User: The target is a sigma-70 family RNA polymerase sigma factor from Actinomycetota, possibly one domain of it: MDDRRRRFQRIYDDNYELILGYALRRTATADDAADVVADTFLTAWRRLDDVPDGERARLWLYGTARKLLGNHYRSLHRQRRLTEQLRTDLPRLVGHTTSATGDGPDADSISAAFARLTGQDRDLLILVGWEDLDPGQIAEVLGCTRATARVRLHRARKRFTQALEKEGLQRNGAGGHEVSGWATARPGQEETR

The starting minibinder is: MSVEIEIAIVIGIAITSLSRYAADAKRSAEKGEPGVETVLKVIAKLLKWVKEKLDRLIKKENS

Modelled complex:
């Protein structure tokens, strides 16, 4: 039983920060994140013989955390009102990077586009964007085929891109009117009709 | 997928997560609860992860 304890300690030490990050990005409070982390590793201890060796242990732990989140926590759609209070503080953090790219969508467009996604599409984007999983790893976390994970990820990215385009068009829809503003040098247009 | 879309995904996740934990910090501070410092540490950790992730994507674009 010393071997079981040593193996569990290695799994915990190798994966704690990764599981904490996974939980923090998917919960609304620090207490909820702590509960997900604790329950994930308690499940791993209880089922230690089922936990794979190496890299696959991480995927097994992500899958376990995902199931626990599905059982205990809800979508964060109601957070929109609170986001407006952060609009002053967040642009500093986000604008540094978007300004460096020059032509990228602004933080308001990104926020609105992300809010339009389903929870399933958001979770796929988090898995690829933050956990850095490839489609085969995503398939293992979700319990589906690699082909299914690829299709779902492709569709999530496409929907996000389309949402960004819609938000960009809505925010830039006055661009033609600004060009008409150049024609203010034509005084007869306003005087006579 | 372009690097600009990957950056937008990271920023979208960051805005979502930070908004949630800023609301948690505000709630805890209004109630005078001792958890405010813990939530501020969570916010700092999320900001650090955002910076690291974006720095990687920018290096990838420039390589």
């Amino acid at each position: 039983m010393d071997d079981r304890r040593r193996r569990f300690q290695r799994i915990y030490d190798d994966n704690y920060e990764l599981i904490l990050g996974y939980a923090l990005r998917r919960t609304a409070t620090a207490d909820d994140a702590a509960d997900v982390v604790a329950d994930t590793f308690l499940t791993a201890w209880r089922r230690l013989d089922d936990v794979p060796d190496g890299e696959r242990a991480r995927l097994w732990l992500y899958g376990t955390a995902r199931k626990l989140l599905g059982n205990h926590y809800r979508s964060l759609h109601r957070q929109r009102r609170l986001t407006e209070q952060l609009r002053t503080d967040l642009p500093r953090l986000v604008g540094h990077t978007t300004s460096a790219t020059g032509d990228g969508p602004d933080a308001d467009s990104i926020s609105a586009a992300f809010a339009r996604l389903t929870g399933q599409d958001r979770d796929l984007l988090i898995l690829v964007g933050w956990e850095d999983l490839d489609p085969g790893q995503i398939a293992e976390v979700l319990g589906c085929t690699r082909a299914t994970a690829r299709v779902r990820l492709h569709r999530a990215r496409k929907r996000f891109t389309q949402a960004l385009e819609k938000e960009g068009l809505q925010r830039n829809g006055a661009g033609g009117h600004e060009v008409s503003g150049w024609a203010t040098a034509r005084p007869g247009q306003e005087e006579t009709r | 997928m372009s690097v600009e879309i990957e950056i937008a995904i990271v920023i979208g996740i960051a805005i979502t997560s930070l908004s949630r934990y800023a609301a948690d910090a505000k709630r805890s501070a209004e109630k005078g609860e001792p958890g405010v410092e813990t939530v501020l540490k969570v916010i700092a950790k999320l900001l650090k992860w955002v910076k690291e992730k974006l720095d990687r994507l920018i290096k990838k674009e420039n390589s």

How does it sit on the target?

Advisor: It uses two helices. On the first, A8, I9, I11 and I15 meet a hydrophobic surface including target L90, V94, I110, L125 and F160, while binder Y21 lies against target L24 and T27 to A30. On the second, W49, V50 and K53 gather around target W130. All structures and outcomes here are model predictions, untested by experiment.

User: Is the S17E variant expected to keep, gain or lose binding?

Advisor: It is predicted to lose binding. Binder S17 only grazes target L24 and R25. Glutamate may be hard to fit there, but the variant has no reliable pose to show why.

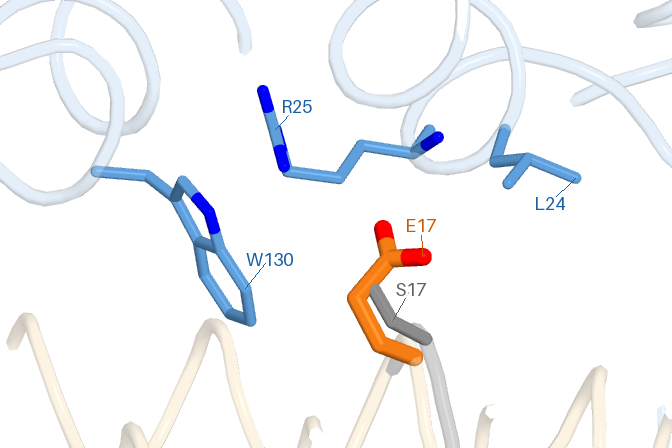
S17E near target L24, R25 and W130, with the old side chain gray, the new one orange and target residues blue. In every panel, a dashed line is a polar contact in that particular model; the description keeps to bonds found in a majority of the models.

User: Suppose D24L is present. Does the binder become poorer?

Advisor: Yes, it is predicted to be poorer. Binder D24 rests on target T29 and hydrogen-bonds to the A30 backbone. Leucine's side chain cannot form that bond, which may be why no dependable pose emerges.

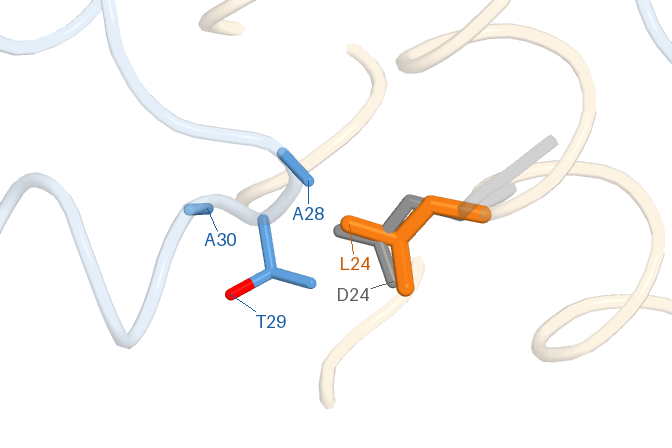
D24L laid onto the parent's pose, beside target A28, T29 and A30.

User: Does V50R help or hurt?

Advisor: It hurts predicted binding. Binder V50 sits against target W130, and with a long, charged arginine there, the placement of this binder becomes uncertain.

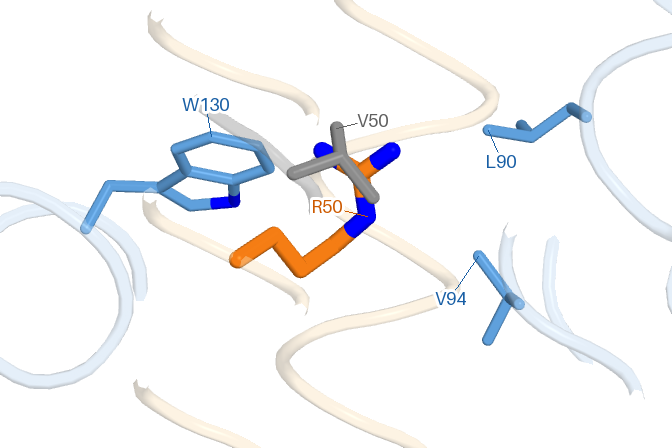
V50R with target L90, V94 and W130.

User: What is expected of M1R/K53L/L54S?

Advisor: A predicted loss of binding, with no convincing pose. In the parent, M1 touches target R157, L54 touches target T97, and K53 engages target G129, W130 and D132. Removing the lysine's charge could matter, but the three mutations cannot be separated.

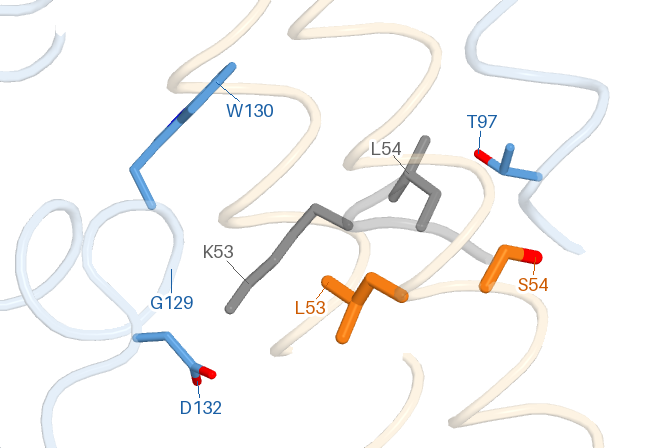
K53L/L54S with target T97, G129, W130 and D132.

User: With S28R, would it be a poorer binder?

Advisor: No, a better one in the model. Binder S28 has no lasting contact, whereas arginine reaches target D31 and forms a salt bridge, plausibly extending the interface. This variant becomes the parent.

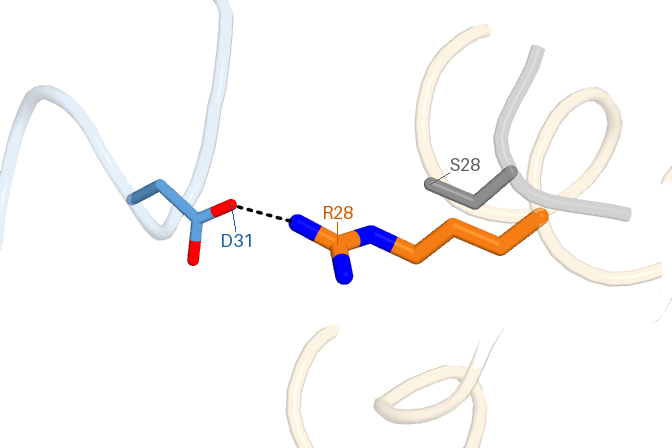
S28R with target D31.

User: Does I15V help or hurt?

Advisor: Neither, by prediction. The shorter valine keeps target L90 and S111 but loses A107, while binder I11 and I58 pick up target V94 and T97, respectively. These shifts may balance, and the parent keeps I15.

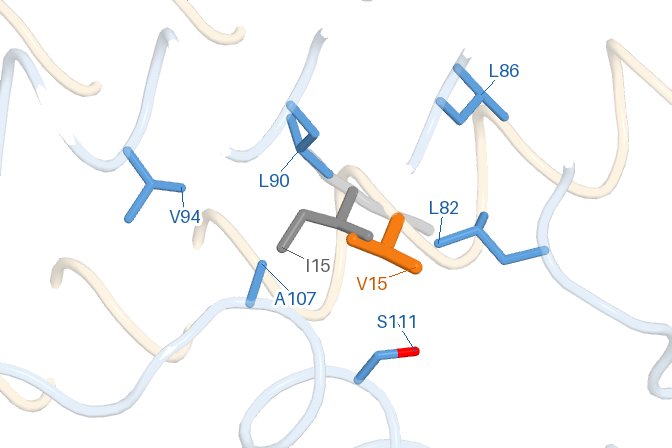
I15V with target L90, V94, A107 and S111.

User: Should R28K/V42E/L54E keep, gain or lose binding?

Advisor: It is expected to lose binding, and its pose is unresolved. The parent's R28 pairs with target D31, its V42 touches target L24, and its L54 has no stable partner. A charge beside hydrophobic L24 may be costly, though no mutation is isolated.

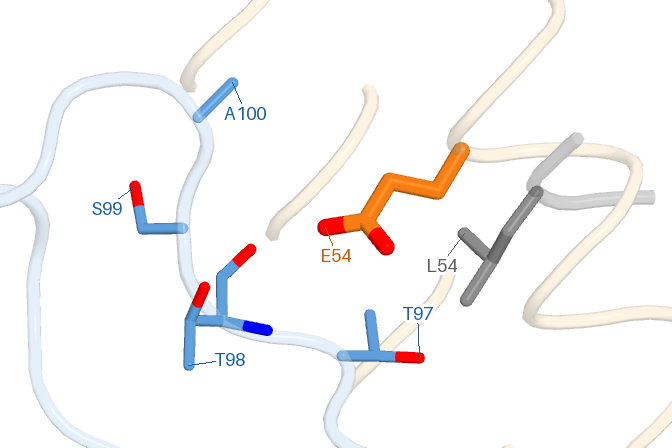
L54E with target T97, T98, S99 and A100.

User: Suppose the parent carries I13S. Is it poorer?

Advisor: No, it is predicted to be far better. Binder I13 contacts target R25, F114, I126 and W130. Serine retains F114 and I126 and hydrogen-bonds to W130, while binder I11, A22 and K51 gain contacts with target V94, T83 and L93, respectively. A small polar side chain may satisfy the tryptophan's ring NH and let the helices settle. This is the new parent.

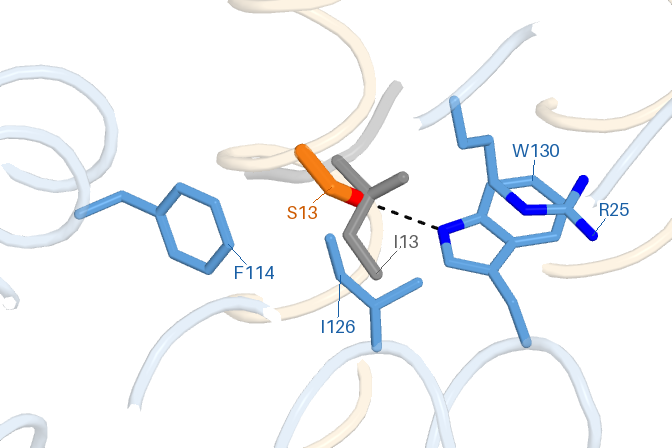
I13S with target R25, F114, I126 and W130.

User: Does K45T help or hurt?

Advisor: Neither, in the model. Threonine gives up the lysine's salt bridge with target E17 and its contact with L20, suggesting both are dispensable. The parent stays.

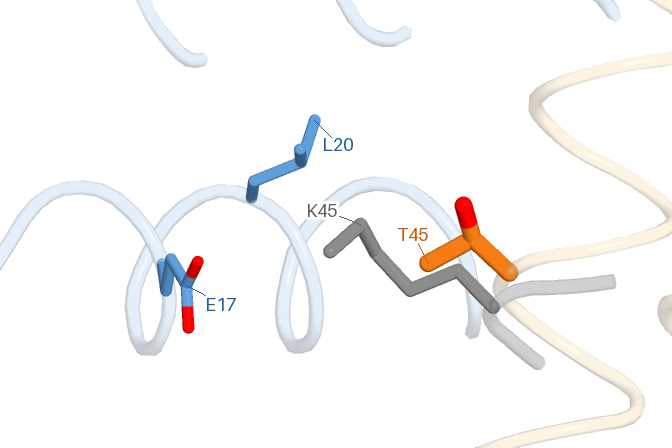
K45T with target E17 and L20.

User: On this parent, does V50R keep, gain or lose binding?

Advisor: It is predicted to keep it, and is not adopted. Valine lies against target L93 and W130, while arginine only skims T97 and W130, and binder I11 and L18 lose contacts. The parent now has S13 and R28, which may let it absorb a mutation that hurts the starting design.

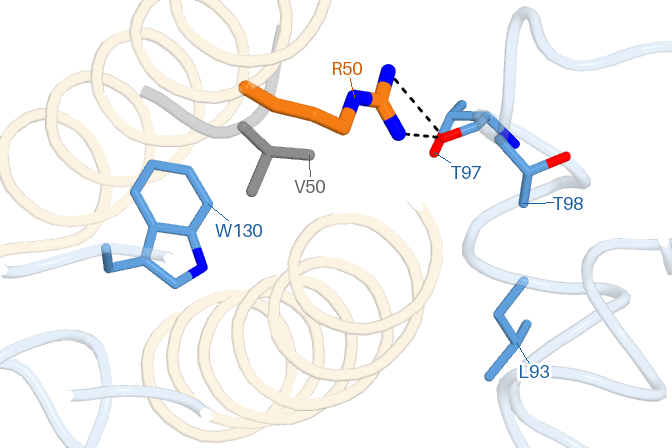
V50R with target L93, T97, T98 and W130.

User: Would K53F make a poorer binder?

Advisor: Yes, a far poorer one by prediction. Phenylalanine still touches target W130 but loses the salt bridge to D132 and the hydrogen bond to the G129 backbone. Binder I7 and L46 also lose contacts. The lysine's charged tip seems to supply what packing alone cannot.

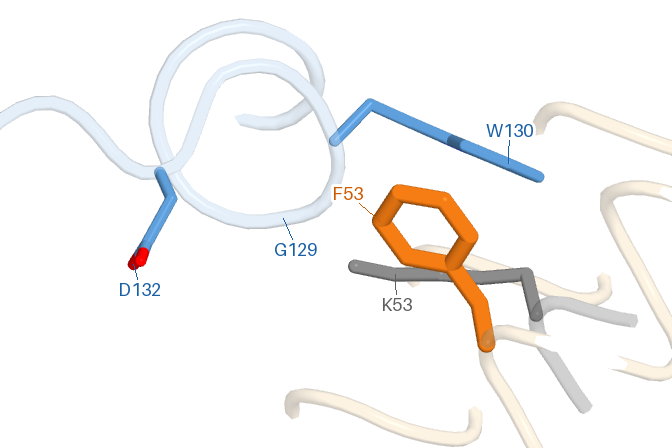
K53F with target G129, W130 and D132.

User: Does R20N help or hurt?

Advisor: It helps predicted binding and joins the parent. Arginine touches target A28 and L76; asparagine keeps A28 and hydrogen-bonds to target R80. A neutral amide may suit that positive neighbor better, even though binder I7, L18 and A22 shed contacts.

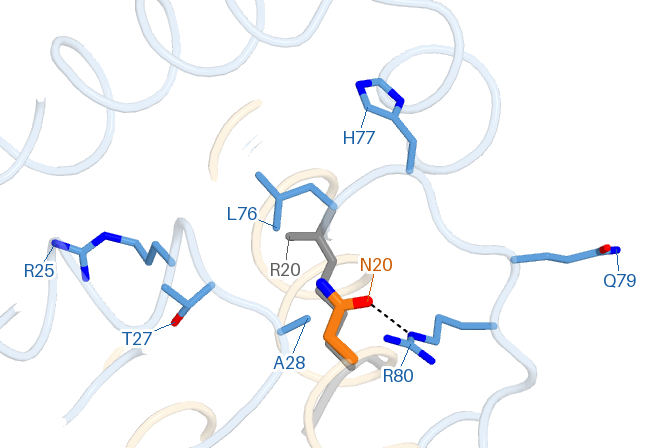
R20N with target A28, L76 and R80.

User: Is I11F likely to keep, gain or lose binding?

Advisor: It is expected to keep it. Phenylalanine retains target V94 and I110 and adds L90, P91 and H96 to T98, while other binder residues both gain and lose contacts. The wider footprint brings no clear benefit, so I11 stays.

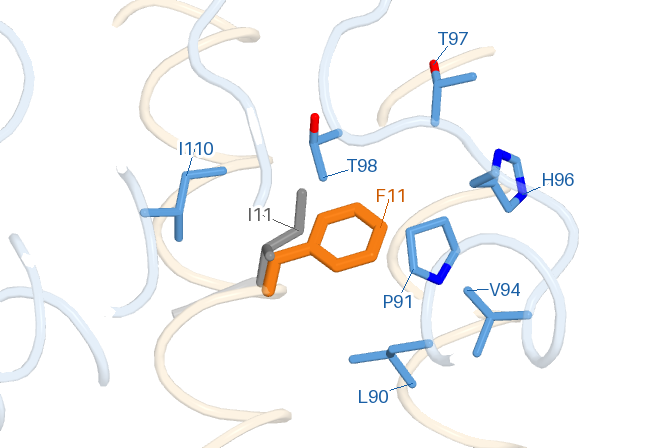
I11F with target L90, P91, V94, T97 and I110.

User: Suppose E6L/T16I/S17T is present. Is the binder poorer?

Advisor: No, it is modelled as better and becomes the parent. Binder I16 packs against target F114, which T16 only brushes. Position 6 stays in glancing contact near target V128, as does position 17 near target L24 and R25, and binder A22 loses target L86. Firmer hydrophobic packing may contribute, but no single mutation can take the credit.

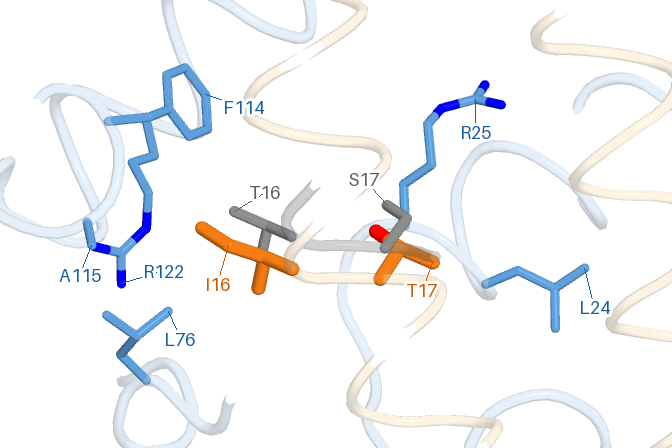
T16I/S17T with target L24, R25 and F114.

User: Does D24M help or hurt?

Advisor: It hurts, according to the prediction. Methionine touches target T29 and A30 but loses aspartate's backbone hydrogen bond, and nearby contacts rearrange, with binder Y21 no longer packing against target T27. As with leucine, hydrophobic bulk seems a poor substitute for that bond.

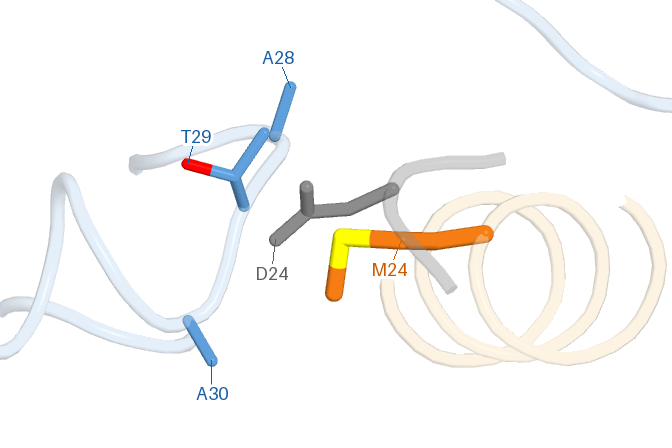
D24M with target A28, T29 and A30.

User: How is binding expected to fare with L47K?

Advisor: It is predicted to hold steady. Binder L47 hardly reaches target L86, while lysine meets target L93 and forms a salt bridge with D89. Binder W49 loses target W130, perhaps offsetting this. The parent is unchanged.

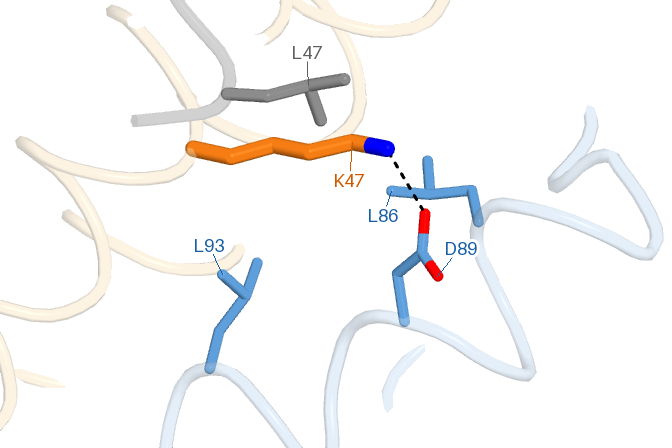
L47K with target L86, D89 and L93.

User: Would I58L leave the binder poorer?

Advisor: No, about as good in the model. Isoleucine grazes target H96 and T97; leucine rests on T97 and A100, and binder L54 also gains T97. This extra packing appears to matter little, and I58 stays.

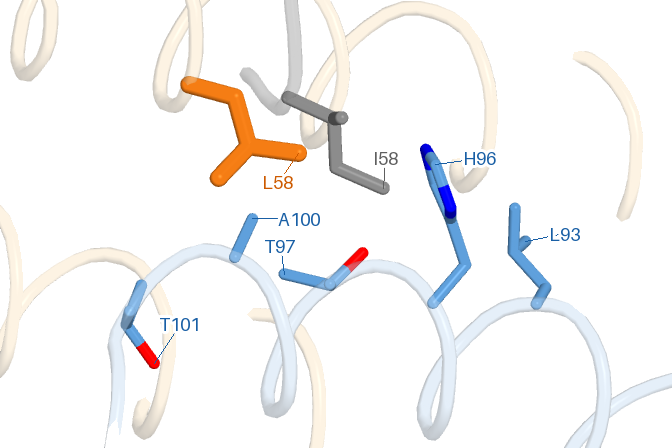
I58L with target H96, T97 and A100.

User: Which design is best overall, and what does this target want?

Advisor: The best carries E6L/I13S/T16I/S17T/R20N/S28R and is predicted to bind far better than the start, with a confidently modelled interface: MSVEILIAIVIGSAIITLSNYAADAKRRAEKGEPGVETVLKVIAKLLKWVKEKLDRLIKKENS

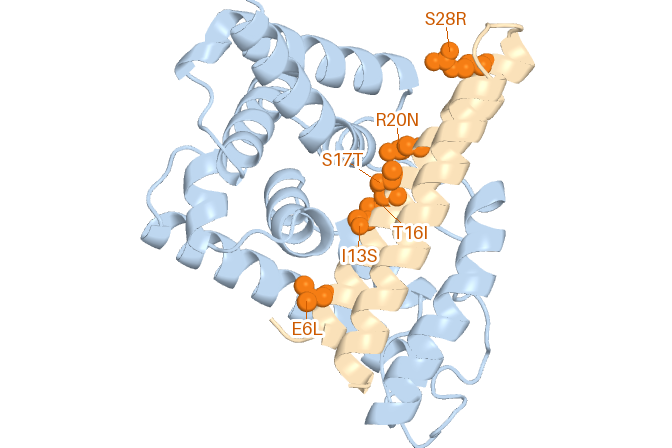
The final complex, with the target pale blue, the binder pale orange and side chains that differ from the start as orange spheres.

The predictions favor a hydrophobic face with well-placed polar groups. Binder A8, I9, I11, I15 and I16 cover the target's nonpolar surface, while binder Y21 and W49 flank target L24. The clearest preferences are for a small hydrogen-bonding serine at 13, facing target W130, and lysine at 53, reaching target G129 and D132. They also favor aspartate at 24 for the target's A30 backbone, arginine at 28 for target D31, and asparagine at 20, although its bond to target R80 is absent from the final model. Binder L6, I16 and T17 are supported only as a group.

They disfavor hydrophobic replacements at binder positions 24 and 53 and glutamate at 17, while tolerance of arginine at 50 depends on the parent. Extra contacts at 11, 47 or 58 bring no clear predicted gain.